The target is a four helix bundle protein from Gemmatimonas, possibly a single domain of it.

Target sequence: MAEIVWRETMSCAPGLSMHTVRQIRTSSESVGANIAEGNRRTPKEFRRYLNIALGSANETDSHLVTLMNRGLIDLRIALQVRDDLATLKRMIIALQKTLL

Starting nanobody (VHH), numbered sequentially along the chain: QVQLVESGGGLVQAGGTLKLSCAASGSTSGIYLMAWYRQAPGKQRELVASIHIFGSTNYADSVKGRFTISKDNAENTLYLRMNSLKPEDTAVYYCKANTVRGDDLYEYWGQGTQVTVSS

Structure prediction before any mutation:
């Protein structure tokens, strides 16, 4: 997921602000970073890191909507990434229930 | 919508090694947890090992240090490498996958593979 976001923001139109590019890259990378860090912890701590990852996933989705609304990202790719994010979020929530 | 097919079971001498495989096919993109369970005659089915989508593993105390669960994401295949097998490991071994599809959670089971450990 983060690789797709990084790749697609490299080819964005000149009107895309560097602030928006930095925000979406940071939030998408944060999803993976929190999962990787939490995965090294106890199950209870992992649930907490997964909550942070969910927040970052929601932020990434919001940035994708912004890029779509401004016409700065390929619509087909953006919709695919949003679908992948939604699936990831549902899987994280389901996994959290097993970590009580 | 997910099919699980176990293989690799058989008869082995105590102290031996076996490797079980579970090939997953169908709608596998929503799998968030896979596991091996076993059921000996007259006993309840019990968890042997699990691995979640992010790669962390969990093992029953009776198999820790002897069994290793792993997954090949490219082939959608779950493995259980069983070392230092004991007669008490004799059971039918089942593969399980837990999946998300939309807002719903699903659980799928394979048909099982027999492992018999002789003394």
């Amino acid at each position: 997921m983060a690789e797709i976001v990084w790749r697609e923001t490299m080819s964005c139109a000149p009107g895309l602000s560097m602030h928006t590019v930095r925000q979406i890259r940071t939030s998408s990378e944060s999803v993976g970073a929190n999962i990787a860090e939490g995965n090294r912890r106890t199950p209870k701590e992992f649930r907490r890191y997964l909550n942070i990852a969910l927040g970052s996933a929601n932020e990434t989705d919001s940035h994708l909507v912004t890029l779509m609304n401004r016409g700065l990202i390929d619509l087909r790719i953006a919709l695919q990434v949003r679908d992948d994010l939604a699936t990831l979020k549902r899987m994280i929530i389901a996994l959290q229930k097993t970590l009580l | 919508q997910v099919q699980l097919v176990e293989s690799g079971g058989g008869l082995v001498q105590a102290g031996g090694t076996l490797k079980l495989s579970c090939a997953a096919s169908g709608s596998t993109s929503g799998i968030y947890l896979m596991a091996w369970y076993r059921q000996a005659p007259g006993k309840q089915r019990e968890l042997v090992a699990s691995i979640h989508i992010f790669g962390s593993t969990n093992y029953a105390d009776s198999v820790k240090g002897r069994f290793t669960i792993s997954k090949d994401n490219a082939e959608n295949t779950l493995y259980l490498r069983m070392n230092s097998l004991k007669p008490e490991d004799t059971a039918v071994y089942y593969c399980k996958a837990n999946t998300v599809r939309g807002d719903d959670l699903y659980e799928y089971w394979g048909q099982g593979t027999q492992v018999t450990v002789s003394s």

All structures and binding effects described here are computed predictions, not laboratory measurements.

## Design 1

The changes are p.His52Tyr + p.Gly102Asn. In CDR2, His52 hydrogen-bonds to target Asn39 and rests against Phe46 and Leu95; in CDR3, the Gly102 backbone hydrogen-bonds to target Arg90. Predicted binding is much weaker than for the starting nanobody, which remains the reference. No reliable pose emerges, and either enlarged residue could be responsible.

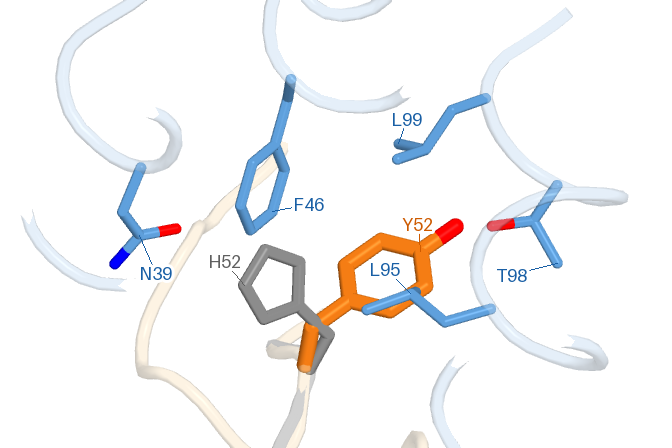
The p.His52Tyr change near target Asn39, Phe46 and Leu95, with the old side chain gray, the new one orange and target residues blue. Each close-up shows one of several predicted models, with close polar atoms joined by dashes; a bond that most other predictions lack is treated as absent in the text.

## Design 2

This design carries p.Thr28Ile + p.Phe54Tyr + p.Leu105Ile. Thr28 in CDR1 has no lasting contact, and Leu105 in CDR3 touches target Ala94. Phe54 in CDR2 nestles among target Ile35, Leu88, Ile92 and Leu95, its backbone hydrogen-bonded to Asn39. The combination is expected to be a much weaker binder. Its placement is uncertain, and the three effects cannot be separated.

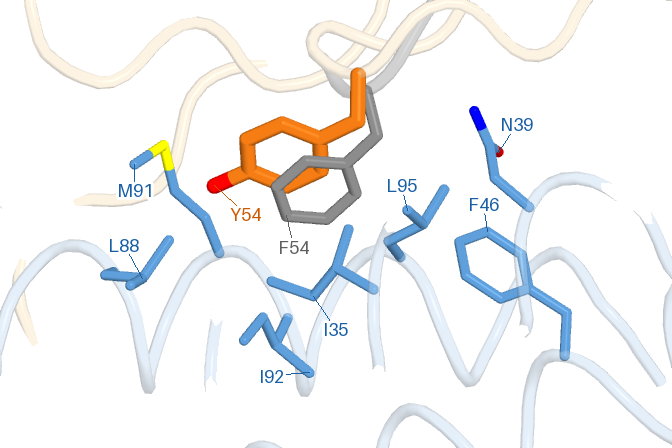
Position 54 in p.Phe54Tyr, with target Ile35, Leu88, Ile92 and Leu95.

## Design 3

Here p.Phe54Tyr stands alone, at the ring that contacts target Ile35, Leu88, Ile92 and Leu95. It is predicted to weaken binding greatly, leaving no dependable pose. In this arrangement, the added hydroxyl probably lacks room or a polar partner among the hydrophobic side chains.

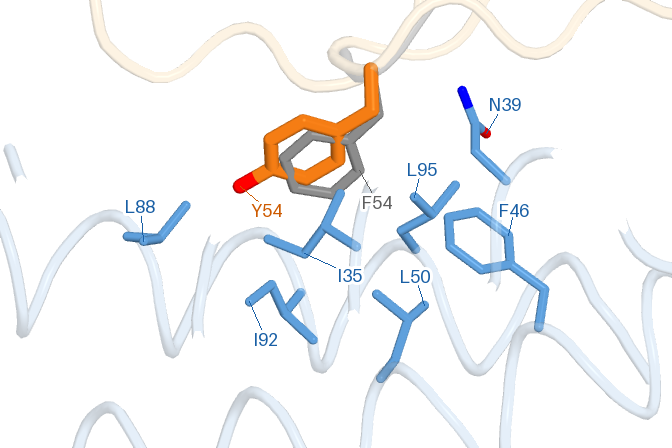
The p.Phe54Tyr change among target Ile35, Phe46, Leu50 and Ile92.

## Design 4

Next comes p.Ile53Arg + p.Gly102Val. Ile53 in CDR2 lies against target Met91, while Gly102 bonds to target Arg90 through its backbone. Predicted binding is far weaker, and the complex is poorly defined. Arginine may bring charge to a nonpolar contact, or valine may restrict a turn that glycine permits.

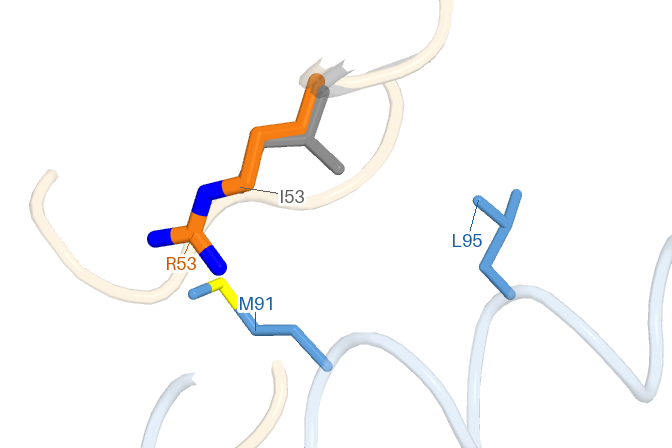
The p.Ile53Arg change beside target Met91 and Leu95.

## Design 5

The design combines p.His52Gly + p.Ile53Leu + p.Leu105Pro. His52 meets target Asn39, Phe46 and Leu95, Ile53 meets Met91, and Leu105 meets Ala94. A much weaker binder is expected, with no trustworthy placement. Glycine removes a contacting side chain and proline constrains CDR3, so several causes are plausible.

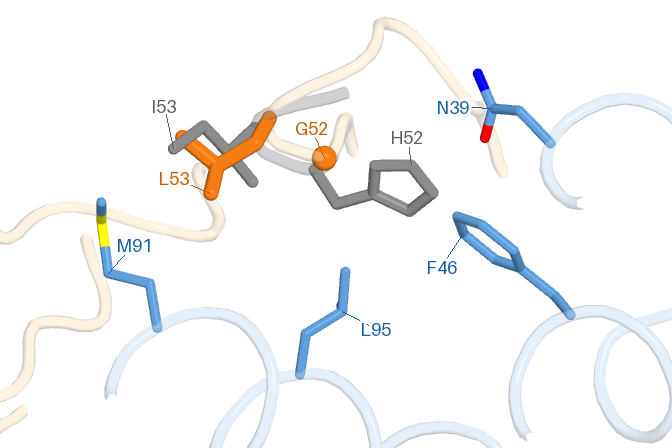
Changes p.Ile53Leu and p.His52Gly near target Phe46, Met91 and Leu95.

## Design 6

The single change is p.Ser56Ile. Ser56 in CDR2 hydrogen-bonds to both the backbone and side chain of target Asn39. Predicted binding is much weaker, and the nanobody finds no settled position. Isoleucine cannot make serine's side-chain bonds, which likely matter while the rest of the loop is unchanged.

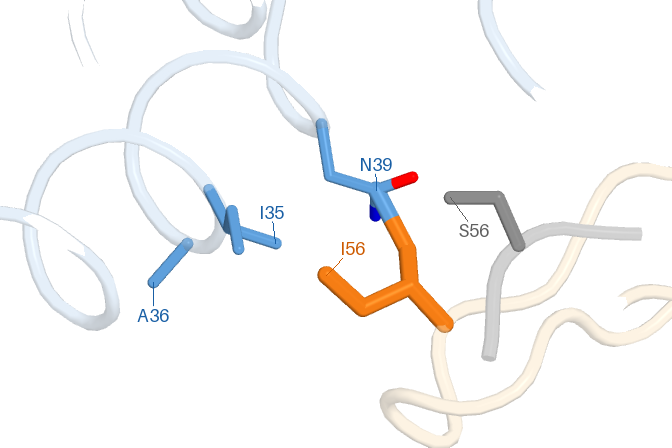
The p.Ser56Ile change with target Ile35, Ala36 and Asn39.

## Design 7

With p.His52Ile, the residue replaced is the histidine that bonds to target Asn39 and leans on Phe46 and Leu95. This is predicted to weaken binding sharply. The pose is unresolved, suggesting that an aliphatic side chain alone cannot replace the polar ring in this arrangement.

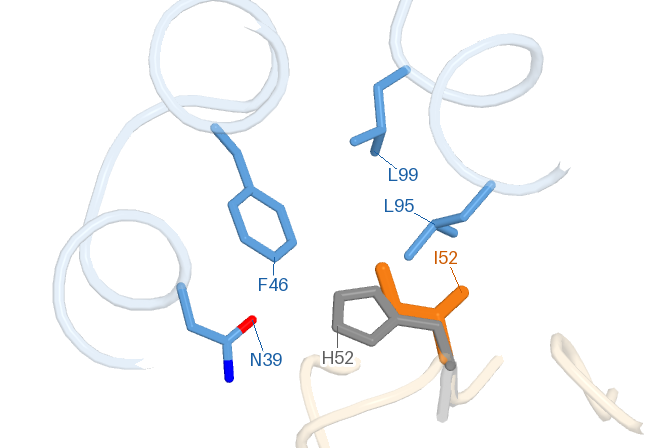
The p.His52Ile change near target Asn39, Phe46 and Leu95.

## Design 8

The change p.Leu105Gln replaces the CDR3 leucine resting on target Ala94. The design is expected to be a stronger binder and becomes the reference. Gln105 only grazes target Ala94 and Lys97. A polar side chain may be comfortable at this edge, but the contacts do not explain the gain.

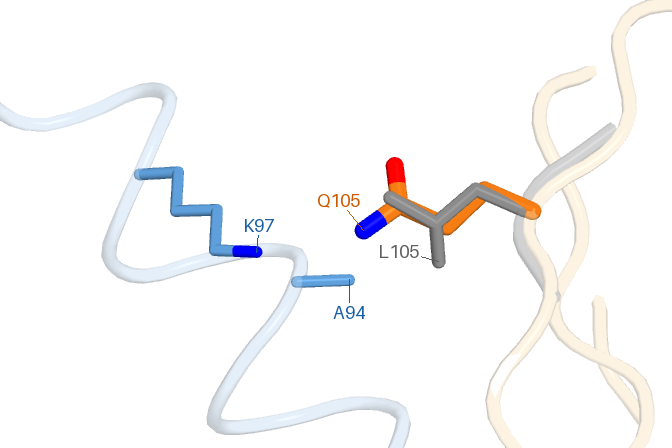
The p.Leu105Gln change beside target Ala94 and Lys97.

## Design 9

On the reference carrying Gln105, p.Gly55Phe alters a CDR2 glycine that just brushes target Asn39. Predicted binding is far weaker, without a credible pose. Little direct contact is at stake, so the loop may depend on backbone angles that glycine adopts more easily.

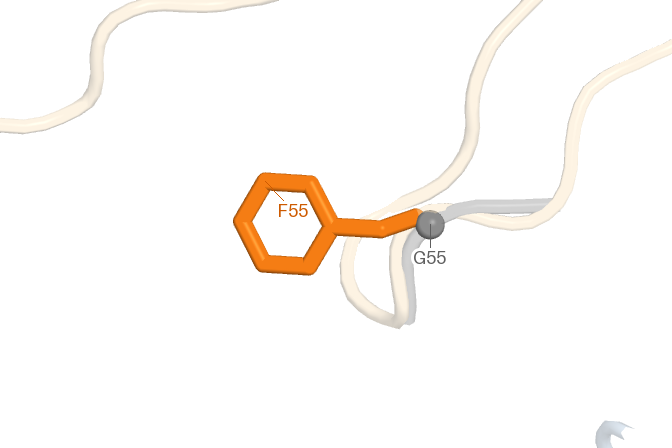
The p.Gly55Phe change, with no target residue close enough to be drawn.

## Design 10

This design has p.His52Gly + p.Gln105Glu + p.Glu107Asp. In the reference, His52 contacts target Phe46 and Leu95, Gln105 skims Ala94 and Lys97, and Glu107 in CDR3 has no persistent partner. Together they are predicted to weaken binding greatly, and the docking is uncertain. Both designs with Gly52 fare poorly, consistent with lost packing, though neither isolates it.

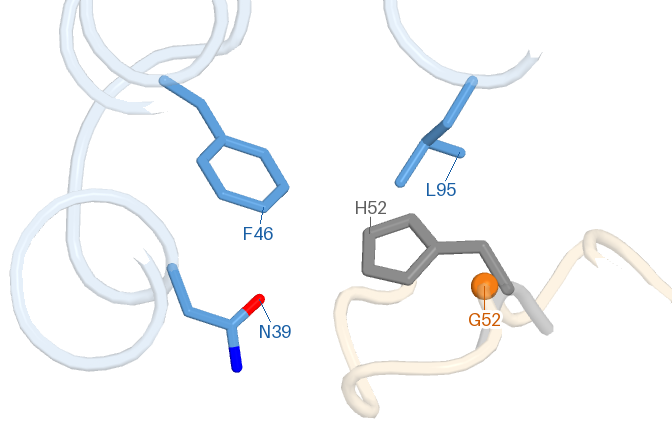
The p.His52Gly change facing target Asn39, Phe46 and Leu95.

## Design 11

The changes are p.Ile31Trp + p.Ile53Trp + p.Phe54Ser. Ile31 in CDR1 lightly touches target Met91, and Ile53 presses against it. Phe54 contacts target Ile35, Ile92 and Leu95, with a backbone bond to Asn39. The result is expected to be a much weaker binder. No clear pose forms; two tryptophans may crowd the Met91 patch, while serine gives up the ring's packing.

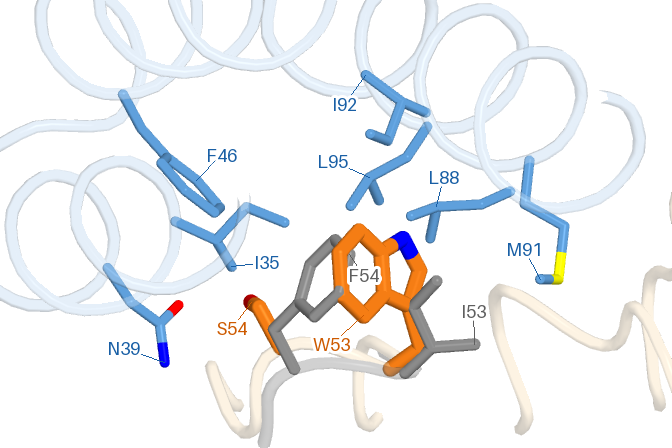
Changes p.Phe54Ser and p.Ile53Trp near target Ile35, Met91, Ile92 and Leu95.

## Design 12

Here the set is p.His52Ile + p.Ser56Ile + p.Glu107Asp. His52 rests on target Phe46 and Leu95, Ser56 hydrogen-bonds to Asn39, and Glu107 makes no steady contact. Predicted binding is stronger, and all three changes enter the reference.

The pose shifts. Ile52 touches target Leu95, Ile56 covers Ile35, Ala36 and Asn39, and Asp107 remains unengaged. Binder Ile53 gains target Ile35. Binder Phe54 leaves target Ile92, Leu95 and its bond to Asn39, and reaches Val31 and Gly32.

Each new isoleucine, alone on the starting nanobody, was predicted to weaken binding. Together they may support a different, more hydrophobic fit, although Asp107 or the inherited Gln105 could contribute.

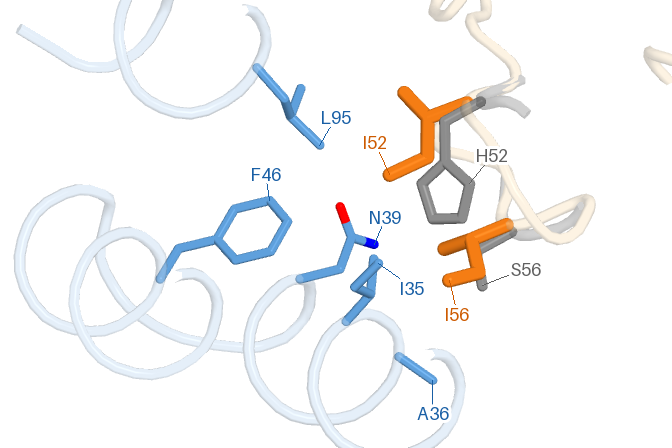
Changes p.His52Ile and p.Ser56Ile with target Ile35, Ala36, Asn39 and Leu95.

## Design 13

The pair p.Tyr32Asn + p.Ile52Leu follows. Binder Tyr32 in CDR1 spans target Met91, Ala94 and Leu95, and Ile52 also touches Leu95. The pair is predicted to weaken binding substantially, with no convincing pose. Asparagine probably cannot cover the helix as the ring does, though leucine's different branching may matter too.

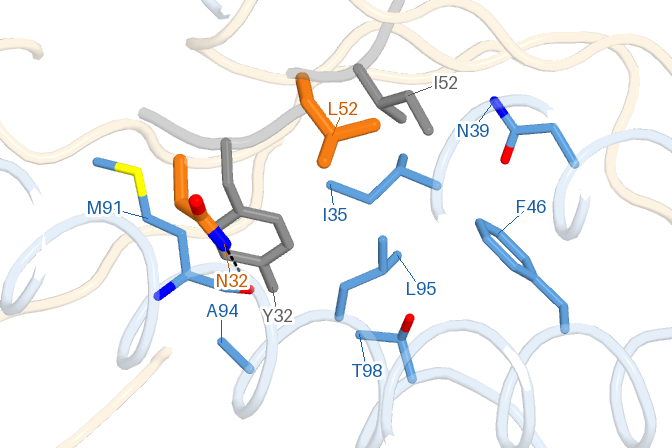
Changes p.Tyr32Asn and p.Ile52Leu near target Met91, Ala94 and Leu95.

## Design 14

Three CDR2 residues change in p.Phe54Tyr + p.Ile56Pro + p.Asn58Tyr. Phe54 now lies on target Val31, Gly32, Ile35 and Leu88. Ile56 covers target Ile35, Ala36 and Asn39, and Asn58 hydrogen-bonds to Asn39. Predicted binding is much weaker, and the placement is unreliable. Proline could distort the loop and Tyr58 could forfeit the bond, so this says little about Tyr54 itself.

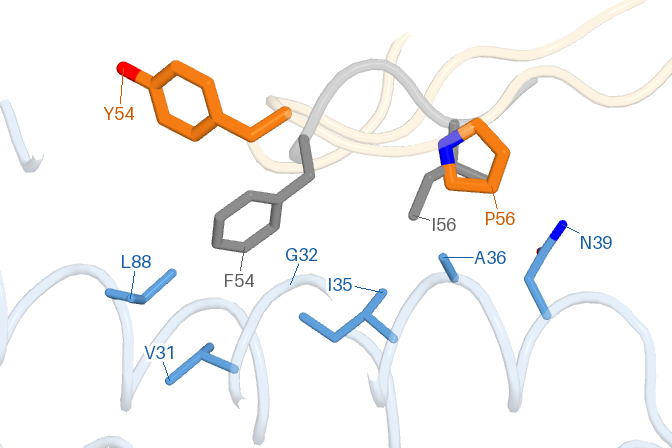
Changes p.Phe54Tyr and p.Ile56Pro near target Val31, Gly32, Ile35 and Asn39.

## Design 15

The design carries p.Phe54His + p.Thr57His + p.Gly102Gln. Phe54 contacts target Val31, Gly32, Ile35 and Leu88, whereas Thr57 in CDR2 and Gly102 only skim Asn39 and Arg90, respectively. It is expected to be a far weaker binder and has no well-defined pose. A smaller, more polar ring may suit the hydrophobic patch poorly, but the other changes cloud that reading.

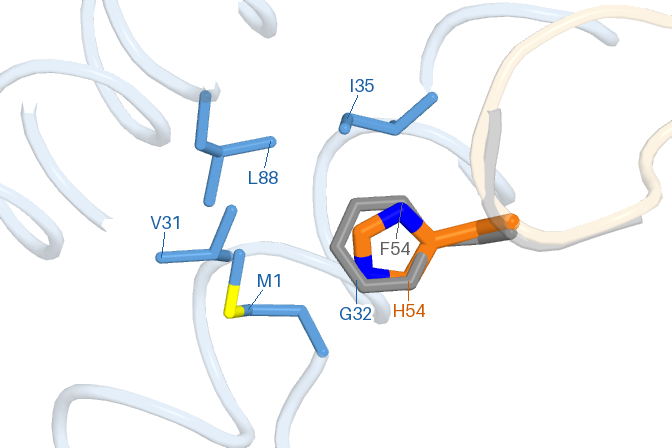
The p.Phe54His change with target Val31, Gly32, Ile35 and Leu88.

## Design 16

Alone, p.Phe54Leu replaces the ring lying across target Val31, Gly32, Ile35 and Leu88. Predicted binding is much weaker. Leu54 keeps target Gly32 and Ile35 but loses Val31 and Leu88. Hydrophobicity alone seems insufficient: the site likely needs the reach and flat face of a large ring.

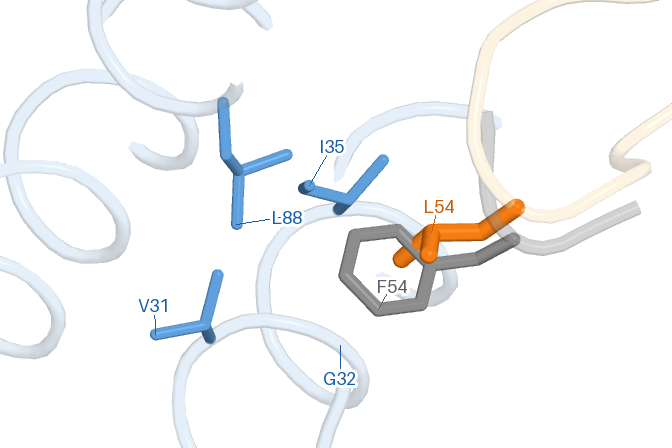
The p.Phe54Leu change facing target Val31, Gly32, Ile35 and Leu88.

## Design 17

Two isoleucines change in p.Ile31Leu + p.Ile56Leu. Binder Ile31 grazes target Met91, and Ile56 sits on Ile35, Ala36 and Asn39. The swaps are predicted to weaken binding greatly. Both leucines keep those partners, but binder Ile53 loses target Ile35 and binder Phe54 loses target Val31. Altered branching at either site may nudge the neighboring residues out of place.

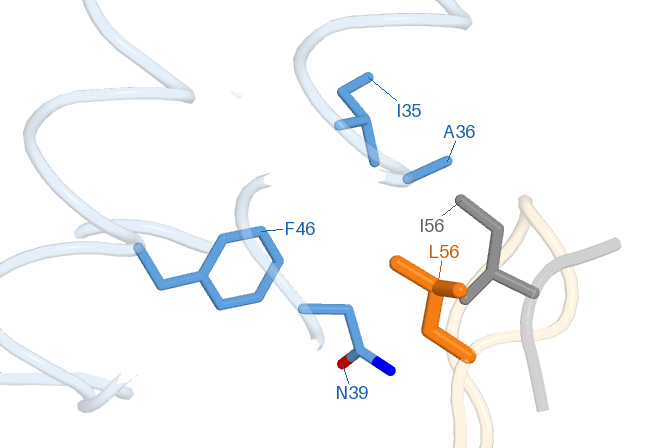
The p.Ile56Leu change against target Ile35, Ala36 and Asn39.

## Design 18

The changes are p.Phe54Ser + p.Thr57His + p.Asn98Gln. Phe54 covers target Val31, Gly32, Ile35 and Leu88. Thr57 brushes target Asn39, and binder Asn98 in CDR3 brushes target Thr98. A much weaker binder is expected, and its position is left uncertain. Losing the ring is a likely cause, in line with design 16, though it is not isolated here.

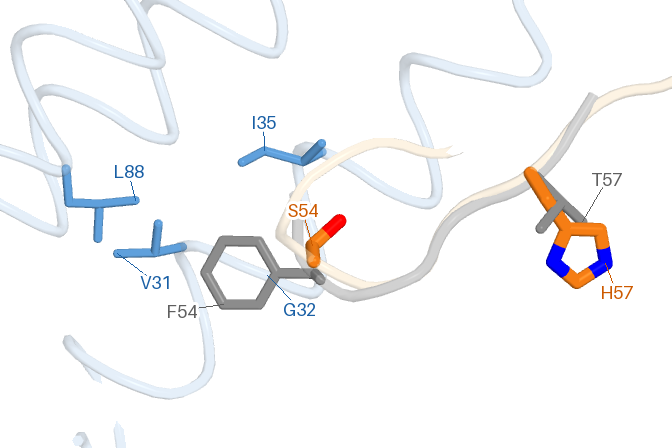
Changes p.Phe54Ser and p.Thr57His, with target Val31, Gly32, Ile35 and Leu88.

## Design 19

This design pairs p.Phe54Tyr + p.Gln105Ile. Phe54 contacts target Val31, Gly32, Ile35 and Leu88, and in the current reference Gln105 rests on Ala94. Predicted binding is stronger, and both changes are kept.

Tyr54 retains all four partners, while Ile105 packs against target Ala94 and Lys97. Elsewhere, binder Tyr32 gains a hydrogen bond to target Thr98, Leu33 reaches target Leu99, and Ile53 reaches target Leu95. Both new residues also appeared in design 2, before the pose shifted. The relocated ring may now have room for its hydroxyl, but neither change can be credited alone.

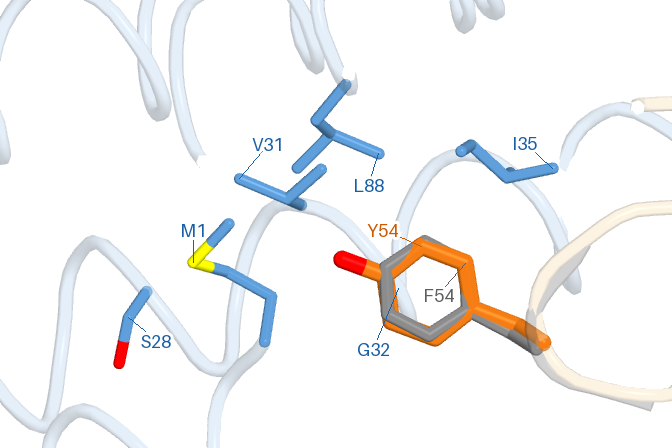
The p.Phe54Tyr change with target Ser28, Val31, Gly32, Ile35 and Leu88.

## What this target wants

Design 19 is the best overall. It differs from the start by p.His52Ile + p.Phe54Tyr + p.Ser56Ile + p.Leu105Ile + p.Glu107Asp and is expected to be a much stronger binder, with a confidently modelled interface.

Final sequence: QVQLVESGGGLVQAGGTLKLSCAASGSTSGIYLMAWYRQAPGKQRELVASIIIYGITNYADSVKGRFTISKDNAENTLYLRMNSLKPEDTAVYYCKANTVRGDDIYDYWGQGTQVTVSS

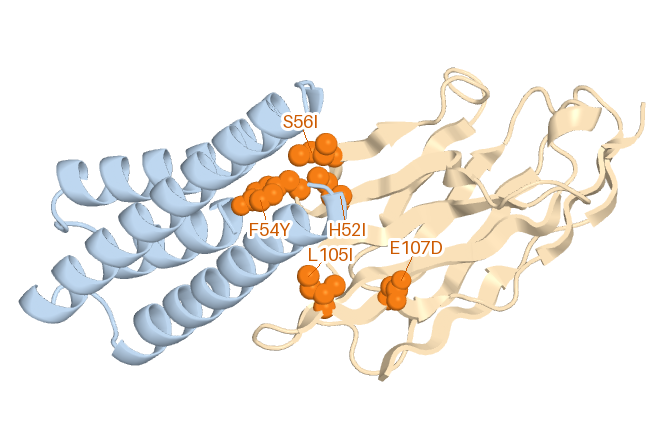
The final complex, with the target pale blue, the binder pale orange and side chains that differ from the start as orange spheres.

The predictions favor a mostly hydrophobic surface laid across two target helices. CDR2 carries much of it, with isoleucines at 52, 53 and 56 covering target Ile35, Ala36, Asn39, Met91 and Leu95. Position 54 favors a large aromatic ring over target Val31, Gly32, Ile35 and Leu88, with tyrosine accepted only in the shifted pose.

Binder Tyr32, Leu33, Val100 and Ile105 add a ring and aliphatic side chains along the target helix from Arg90 to Leu99. Hydrogen bonds run from binder Tyr32 to target Thr98 and from binder Asn58 to target Asn39.

The predictions argue against shrinking position 54, putting a bulky residue in place of Gly55, or treating leucine and isoleucine as interchangeable. Replacing Tyr32 or Gly102, or introducing proline, also looks unfavorable, though only in combined changes. Positions 52 and 56 are best judged together, since their isoleucines are disfavored singly yet both belong to the favored fit.